# An antibody Fv against a bacterial XRE family regulator

A loop tryptophan is the landmark of this site on a bacterial transcriptional regulator of the XRE family. It shares the surface with two phenylalanines, a leucine and several charged side chains, and the binder facing them is an antibody Fv. All structures and binding outcomes here are computed predictions, untested by experiment.

Target: MEKITKSSGNVFKDLGFKPEESAIYTLRAELMSNLRKTIREREWTQETAAKTLGIGQSRVSDLMRGKWEKFSLDMLITLATRAGKHIDITVT

Starting design: VH: QVQLVQSGAEVKKPGASVKVSCKAFGYTSTIQVTHWVRQAPGQGLEWVGWILLDIGRTRYAQKFQGRVTMTRDTSISTAYMELSRLRSDDTAVYYCARTNGSNYTTFFSWGQGTMVTVSS VL: DIQMTQSPSSVSASVGDRVTIACQASQYISNKLNWYQQRPGKAPQLLIYAASNLHSGVPSRFSGSGSGTDFTLTINSLQPEDFATYYCQQFNNGIATFGGGTKLEIK

Folding the sequences together gives this model.
């Protein structure tokens, strides 16, 4: 079971985003990165990934191409869970 | 790694608008930011603004606020910069530049530039 | 906005010389400073990011130093291809600013 940790919020801070926006965008970016890595490591075809994740093949293509604006945080959590990931969020 | 190809030179009259395109070749990772930078003949580099391509958020240098609009078409990996109410001192080469997926403060890739000439 | 002052505006030097170019920020910017080279008729190219990190493929004769407000670019043993204009650039809180440039000419 792979733990997903928050990545750098510095990218959004560098662009001048507010802290609350940075927190959400950072989590979305981390989840998308993990999902793409998972698909590559498991050597899923786009068809297999689509079936496992419960989305269309074009949606898988969007994910692999990094079109993250098409994926909400709720959706990414859902997809990661379907991929067998266990998601823990740490607040400090 | 990313190649940026810009639209061709433009000649405009004062008061007109110009729209320059910047198409990216070579896939980059998750978050993509395109900056626009201009250079008047014989002058230095001047930052115009940026667009966060994935969600369409923008930031413009104060000097251009109200005259510049940056947009994108993610289906063809293209960013646009439109400058309105042109005047002769807008004559410049306009560059697009991109950050990479881990450092958003540095312009790693540059387009070839688009000459915009504003003359009466 | 943070203003960037480069000096000198131009310098004449010979192949083999050592050249130092200065860049000063109007406010503290930590190490958030980049250096670019622009050859005549060409787009700028990244040399150094985060004050001192050489970009991939940049010759080791280039180096950067400084932090806070005062930064330098040093070119050891100039080569013919190094005659160009050099720009510093900062990006902080969503705003980028370039220095005025330093033109390096052959003596």
């Amino acid at each position: 079971m792979e733990k997903i940790t928050k990545s750098s919020g510095n990218v959004f801070k560098d662009l001048g985003f507010k802290p609350e926006e940075s927190a959400i965008y950072t989590l979305r970016a981390e989840l998308m990165s993990n999902l793409r890595k998972t698909i590559r490591e498991r050597e899923w075809t786009q068809e297999t990934a689509a079936k496992t994740l419960g989305i269309g093949q074009s949606r898988v293509s969007d994910l692999m191409r990094g079109k993250w604006e098409k994926f909400s945080l709720d959706m990414l959590i859902t997809l990661a869970t379907r991929a067998g990931k266990h998601i823990d969020i740490t607040v400090t | 790694q990313v190649q940026l190809v810009q639209s061709g030179a433009e000649v405009k009259k004062p008061g007109a608008s110009v729209k320059v395109s910047c198409k990216a070749f070579g896939y980059t990772s998750t978050i993509q930011v395109t900056h626009w930078v201009r250079q008047a003949p014989g002058q230095g580099l001047e930052w115009v603004g940026w667009i966060l391509l994935d969600i369409g958020r923008t930031r413009y240098a104060q000097k251009f606020q109200g005259r510049v609009t940056m947009t994108r078409d993610t289906s063809i990996s293209t960013a646009y910069m439109e400058l309105s109410r042109l005047r002769s001192d807008d004559t410049a080469v306009y560059y697009c530049a991109r950050t990479n997926g881990s450092n958003y403060t540095t312009f790693f890739s540059w387009g070839q530039g688009t000459m915009v000439t504003v003359s009466s | 906005d943070i203003q960037m002052t480069q000096s000198p505006s131009s310098v004449s030097a010979s192949v083999g010389d050592r050249v130092t170019i200065a860049c000063q920020a109007s406010q503290y910017i930590s190490n958030k400073l980049n250096w670019y080279q622009q050859r005549p008729g060409k787009a700028p190219q990244l040399l150094i990011y985060a004050a001192s990190n050489l970009h991939s493929g940049v010759p080791s004769r280039f180096s950067g130093s400084g932090s806070g407000t005062d930064f330098t670019l040093t070119i050891n043993s100039l080569q013919p291809e190094d005659f160009a204009t050099y720009y510093c650039q900062q990006f902080n809180n969503g705003i980028a600013t370039f220095g005025g440039g330093t033109k390096l000419e052959i003596k």

Heavy- and light-chain residues carry the prefixes H: and L:, while target residues have none. Numbering is sequential along each chain.

Initially, H:Asp54 hydrogen-bonds to the tryptophan, Trp68, and H:Ile55 lies against Phe17, Tyr25 and Trp68. H:Val33, H:Trp50, H:Leu52 and L:Phe91 surround Leu15, while H:Arg57 and H:Arg72 form salt bridges with Glu21 and Glu69, respectively. Each mutant is made from and compared with the best design so far, called the reference.

## H:T28K and H:I31M

These mutations yield a binder predicted to grip the target about as firmly as the reference, and neither is kept. In CDR-H1, H:Thr28 grazes Arg65, whereas lysine finds no steady partner. H:Met31 retains the isoleucine's contact with Phe12 and also reaches Val11 and Ala29. However, the pose shifts, separating H:Ile55 from Phe17 and breaking the hydrogen bond from H:Thr30 to Arg36, so gains and losses may cancel.

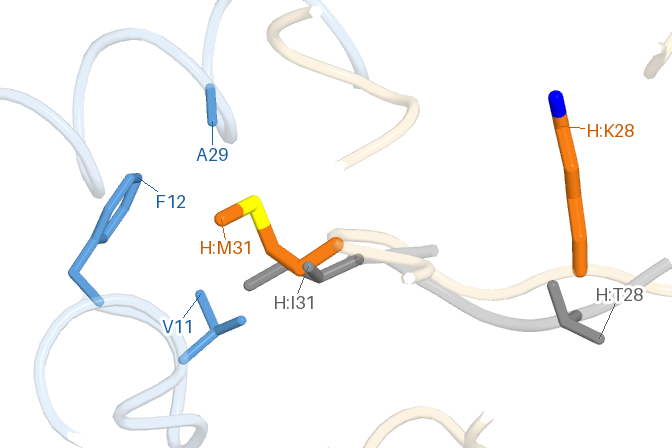
H:I31M and H:T28K with Val11, Phe12 and Ala29, the old binder overlaid on the new pose, with old side chains gray, new ones orange and target residues blue. Each close-up shows one of several predicted models, with close polar atoms joined by dashes; only those that persist from model to model count as bonds in the text.

## H:Y27W

In the model, H:Y27W renders the binder about as sticky as before. Neither aromatic ring holds a steady contact from this CDR-H1 position, and H:Thr30 again loses its hydrogen bond to Arg36. Tyrosine stays.

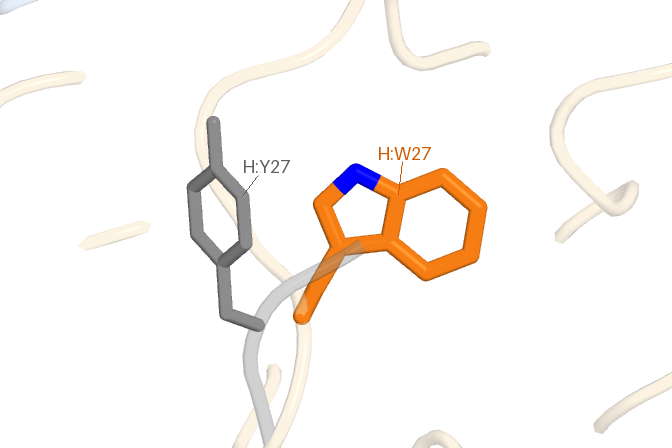
H:Y27W, the old binder overlaid on the new pose, with no target residue near enough to draw.

## H:L53N

The computed affinity of the H:L53N mutant is on par with the reference, which stands. Neither leucine nor asparagine engages the target steadily from this CDR-H2 position. The pose moves, bringing H:Tyr104 against Asp14 while H:Ile31 leaves Phe12 and H:Asp54 stops packing against Trp68.

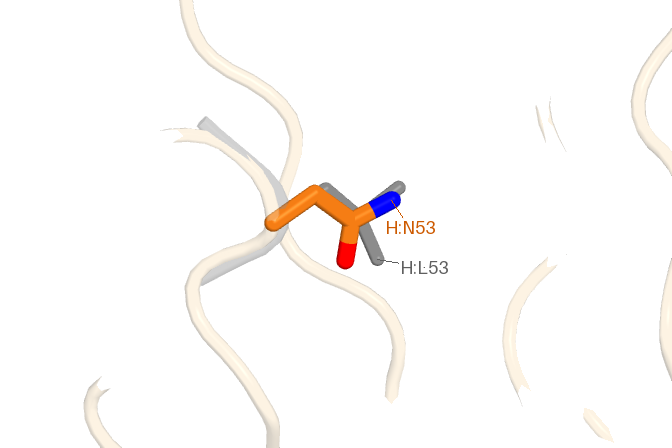
H:L53N, the old binder overlaid on the new pose, with no target residue in drawing range.

## H:D54N

The binder is altered by H:D54N, and its predicted grip tightens. This CDR-H2 residue still rests against Trp68, although their hydrogen bond disappears. Meanwhile, H:Thr30 gains contact with Ala29 and Ser33, and H:Ile31 with Ala29. A neutral amide generally costs less to withdraw from water than a carboxylate, and it may also avoid repulsion from nearby Glu69. This mutant becomes the reference.

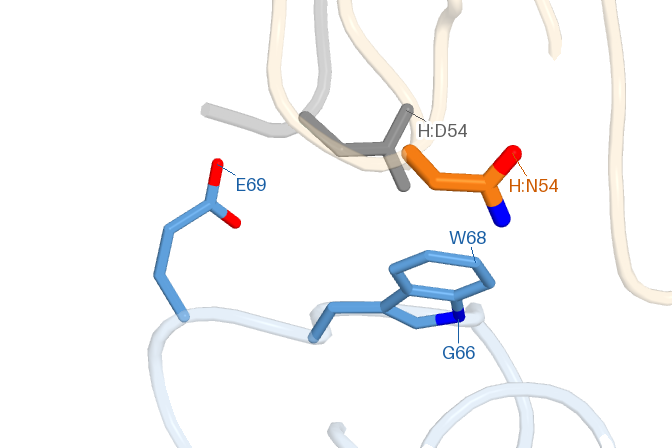
H:D54N with Gly66, Trp68 and Glu69.

## H:W50N, H:I55W and L:G94R

This combination is predicted to reduce affinity greatly and is discarded. In the reference, H:Trp50 covers Leu15, H:Ile55 fits against three aromatic rings, and L:Gly94 shares a backbone hydrogen bond with Asp14. The mutant cannot be placed reliably, so its contacts are unknown. Lost nonpolar surface and crowding are both plausible, but no single mutation can be blamed.

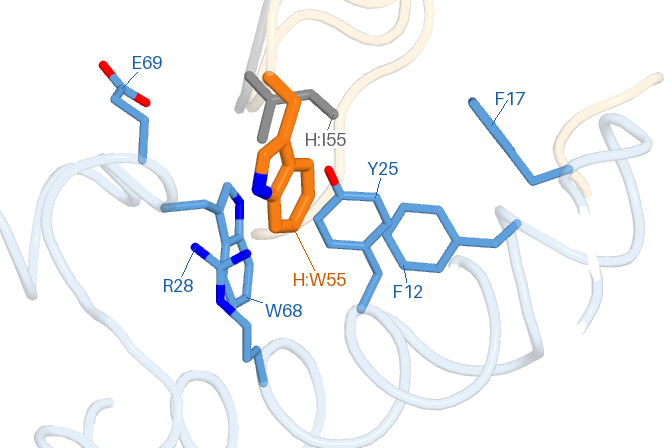
H:I55W with Phe12, Phe17, Tyr25, Arg28, Trp68 and Glu69.

## H:W50A

For modelled binding, H:W50A is harmful. Tryptophan reaches from CDR-H2 to Leu15, but alanine makes no lasting contact. In the shifted pose, H:Arg59 meets Phe17 and hydrogen-bonds to the backbone of Leu15 and Gly16, while CDR-H1 loses packing against Phe12, Ala29 and Ser33. The large ring probably both covers Leu15 and helps orient the Fv. It is retained.

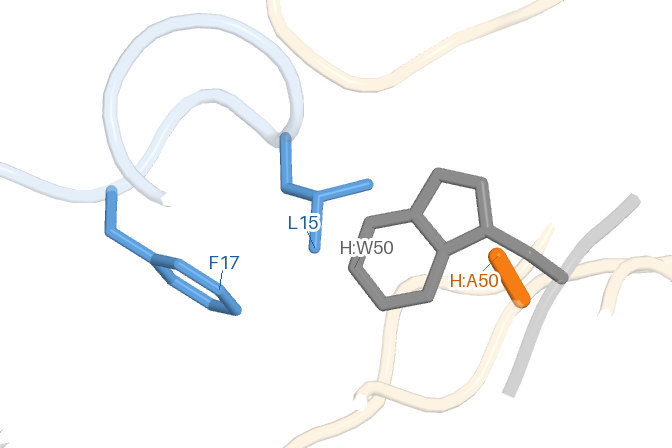
H:W50A with Leu15 and Phe17.

## H:T30I, H:R57K and H:T99D

Together these yield a binder expected to grip more firmly, and all three enter the reference. H:Ile30 keeps the threonine's packing against Met32 and Ser33 and adds Arg36, but gives up Ala29, Trp68 and a hydrogen bond to Ser33. H:Lys57 stays on Phe17 without the Glu21 salt bridge, and H:Trp50 now touches Phe17 too. Position H:99, in CDR-H3, has no steady contact before or after. These mixed changes do not identify the source of the gain.

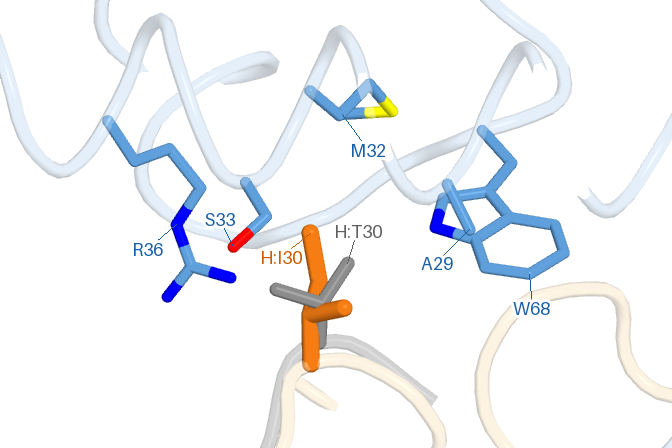
H:T30I with Ala29, Met32, Ser33, Arg36 and Trp68.

## L:F91Y

In the prediction, L:F91Y makes the binder far less sticky. The CDR-L3 phenylalanine lies against Asp14 and Leu15, whereas tyrosine holds neither, and H:Thr105 also loses Asp14. Since the rings differ by one hydroxyl, this spot appears to leave little room for an added polar group. Phenylalanine stays.

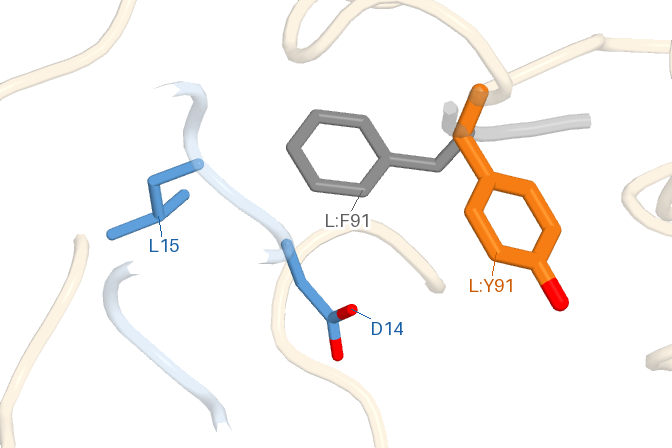
L:F91Y with Asp14 and Leu15.

## L:N92T

In silico, the L:N92T mutant roughly matches the reference in affinity and is not adopted. Asparagine has no steady partner here in CDR-L3, and threonine only brushes Asp14, suggesting a peripheral position. Elsewhere, H:Ile30 gains Gly66 as H:Ser75 loses Arg65.

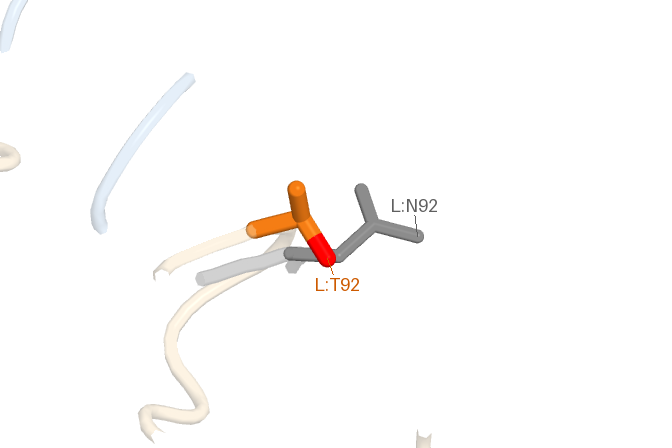
L:N92T, with no target residue close enough to draw.

## H:L52E and H:K57V

With H:L52E and H:K57V in CDR-H2, the modelled grip loosens sharply, and both are dropped. H:Leu52 spans Phe12 and Phe17, but glutamate keeps only Phe12. H:Val57 retains Phe17 and adds Trp68. As the pose shifts, H:Asn54 trades its packing against Trp68 for hydrogen bonds to Arg36 and the Ala29 backbone. A carboxylate beside nonpolar rings is a likely liability, though its effect cannot be separated from the valine's.

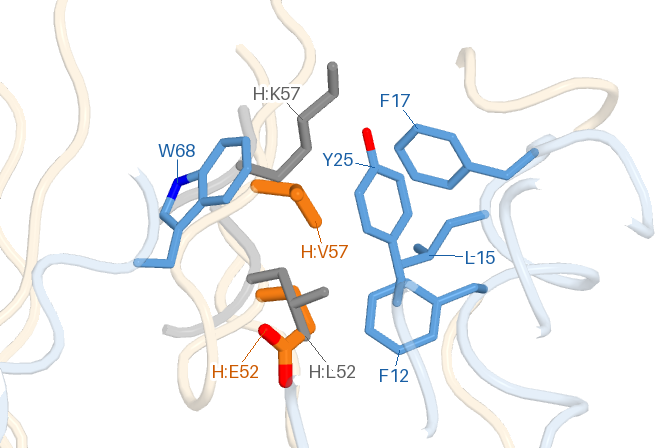
H:K57V and H:L52E with Phe12, Leu15, Phe17, Tyr25 and Trp68, the old binder overlaid on the new pose.

## H:V33F, H:Y104L and L:N31Y

These mutations are predicted to lower affinity severely, leaving the reference unchanged. Beforehand, H:Val33 in CDR-H1 touches Leu15, H:Tyr104 in CDR-H3 touches Val11, and L:Asn31 in CDR-L1 has no steady partner. No trustworthy pose emerges afterward, so crowding of Leu15 by the new phenylalanine is only a conjecture.

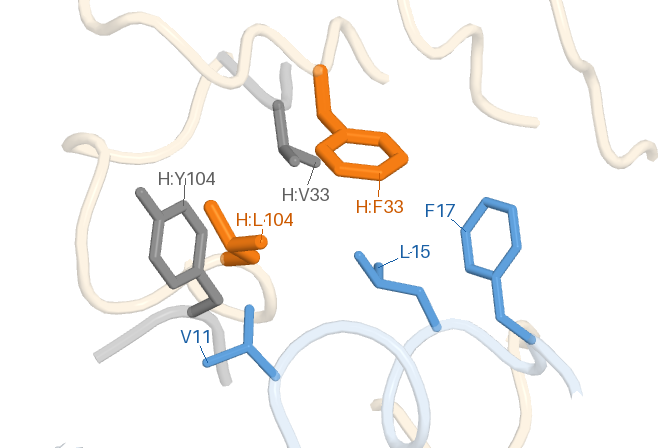
H:V33F and H:Y104L with Val11, Leu15 and Phe17.

## H:K57V, L:F91H and L:G94E

For computed binding, this set is detrimental, and it is not kept. H:Val57 preserves the Phe17 contact, but L:His91 loses the phenylalanine's hold on Asp14 and Leu15. L:Glu94 lies against Leu15 and Gly16 without the glycine's backbone bond to Asp14, and H:Thr105 leaves Asp14 as well. These losses seem to outweigh new heavy-chain hydrogen bonds to Trp68 and Glu69.

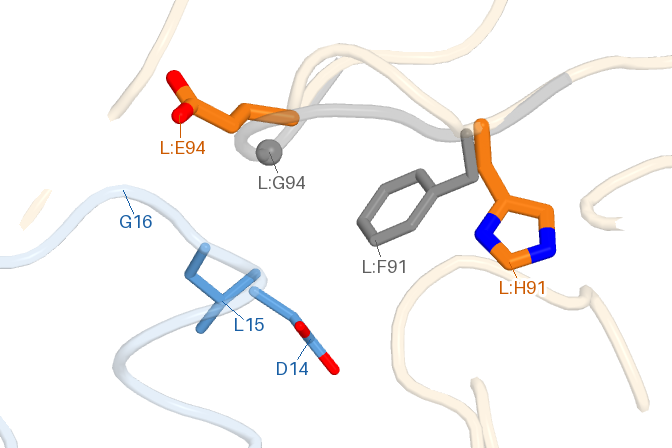
L:G94E and L:F91H with Asp14, Leu15 and Gly16.

## H:I30T, H:K57R and L:N93S

These yield a binder predicted to hold the target more firmly, and it becomes the reference. Restored H:Thr30 keeps Arg36 and exchanges Met32 and Ser33 for Gly66 and a backbone hydrogen bond to Trp68. H:Arg57 recovers the Glu21 salt bridge, and H:Asn54 gains a hydrogen bond to Glu69. L:Ser93 in CDR-L3, like the asparagine, merely skims the stretch around Asp14. The added polar contacts may explain the gain, but no mutation is tested alone.

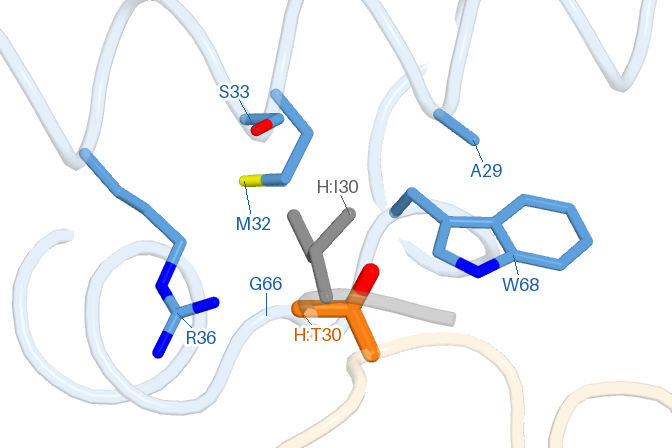
H:I30T with Ala29, Met32, Ser33, Arg36, Gly66 and Trp68.

## H:T105I and L:S93N

In the model, this pair makes the binder stickier, and both are carried forward. In CDR-H3, H:Thr105 touches Ser7 and Asp14, whereas isoleucine meets Leu15, a natural nonpolar partner. L:Asn93 replaces the serine's glancing contacts with a backbone-to-backbone hydrogen bond to Asp14. CDR-H1 also adjusts: H:Tyr27 meets Arg40, H:Thr28 makes a backbone hydrogen bond to Arg36, and H:Thr30 releases Gly66 and its bond to Trp68. Either mutation, or both, could be responsible.

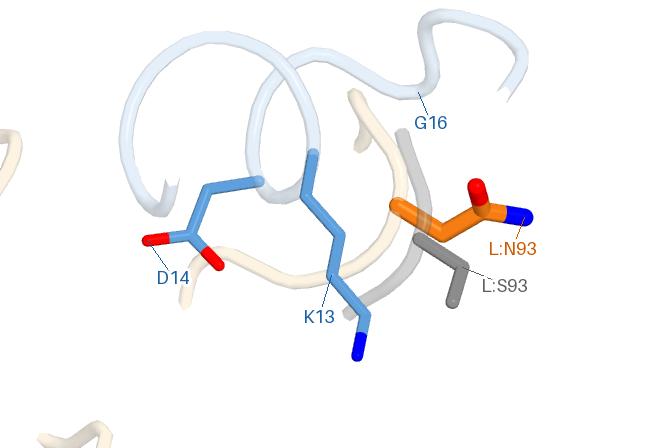
L:S93N with Lys13, Asp14 and Gly16.

## H:S29D, H:R57V and H:N103T

This mutant's computed affinity declines, so the reference stands. H:Asp29 in CDR-H1 turns a faint contact with Arg36 into a backbone hydrogen bond. H:Thr103 in CDR-H3 settles on Gly9, where asparagine only grazes Ser8, Asn10 and Val11. H:Val57 keeps Phe17 but cannot pair with Glu21, and H:Ile55 slips off Phe17, losses that may outweigh the additions.

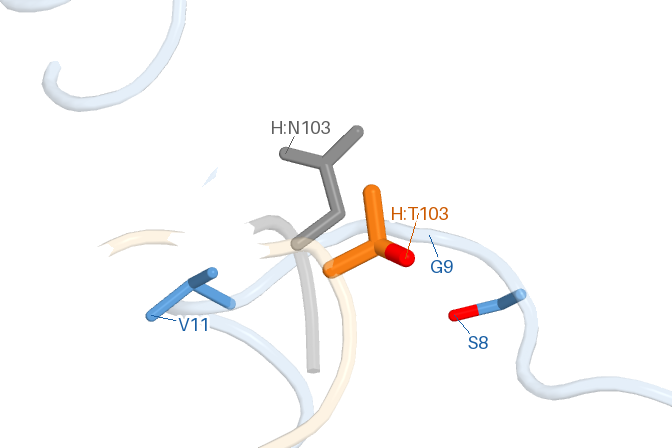
H:N103T with Ser8, Gly9 and Val11.

## The resulting design: H:D54N, H:T99D and H:T105I

The best design is the reference reached with H:T105I and L:S93N. After the reversions, it differs from the start only by H:D54N, H:T99D and H:T105I, yet it is predicted to bind far better, with a confidently modelled interface.

Final design: VH: QVQLVQSGAEVKKPGASVKVSCKAFGYTSTIQVTHWVRQAPGQGLEWVGWILLNIGRTRYAQKFQGRVTMTRDTSISTAYMELSRLRSDDTAVYYCARDNGSNYITFFSWGQGTMVTVSS VL: DIQMTQSPSSVSASVGDRVTIACQASQYISNKLNWYQQRPGKAPQLLIYAASNLHSGVPSRFSGSGSGTDFTLTINSLQPEDFATYYCQQFNNGIATFGGGTKLEIK

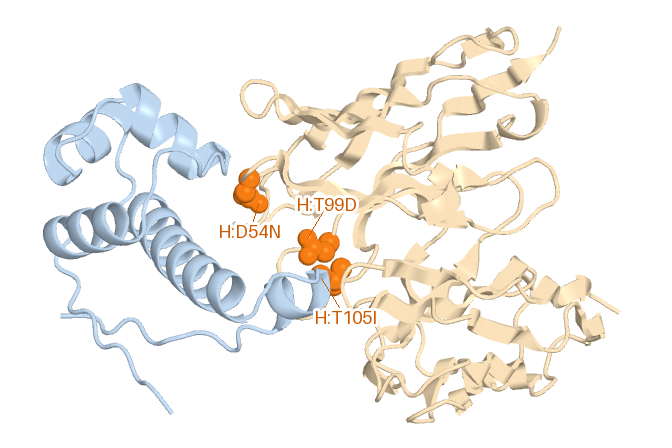
The final complex, with the target pale blue, the binder pale orange and side chains that differ from the start as orange spheres.

## What this target wants

The predictions favor nonpolar cover for Leu15, supplied by H:Val33, H:Trp50, H:Ile105 and L:Phe91, and aliphatic side chains at H:31, H:52 and H:55 against the target's aromatic rings. Beside Trp68, they prefer neutral asparagine to aspartate at H:54, the only gain traced to one mutation.

Polar contacts complete the favored interface. Asp14 bonds to the backbones of L:Asn93 and L:Gly94 and pairs with L:Lys32, Arg36 bonds to H:Thr28 and H:Thr30, and Glu21 and Glu69 pair with H:Arg57 and H:Arg72. Improved mutants carry threonine or isoleucine at H:30, and either arginine or lysine at H:57.

The predictions most clearly disfavor trimming H:Trp50 to alanine or adding a hydroxyl to L:Phe91. On the weaker evidence of combined mutations, they also discourage an acid at H:52, valine at H:57, large rings at H:33 or H:55, histidine at L:91 and charged replacements for L:Gly94.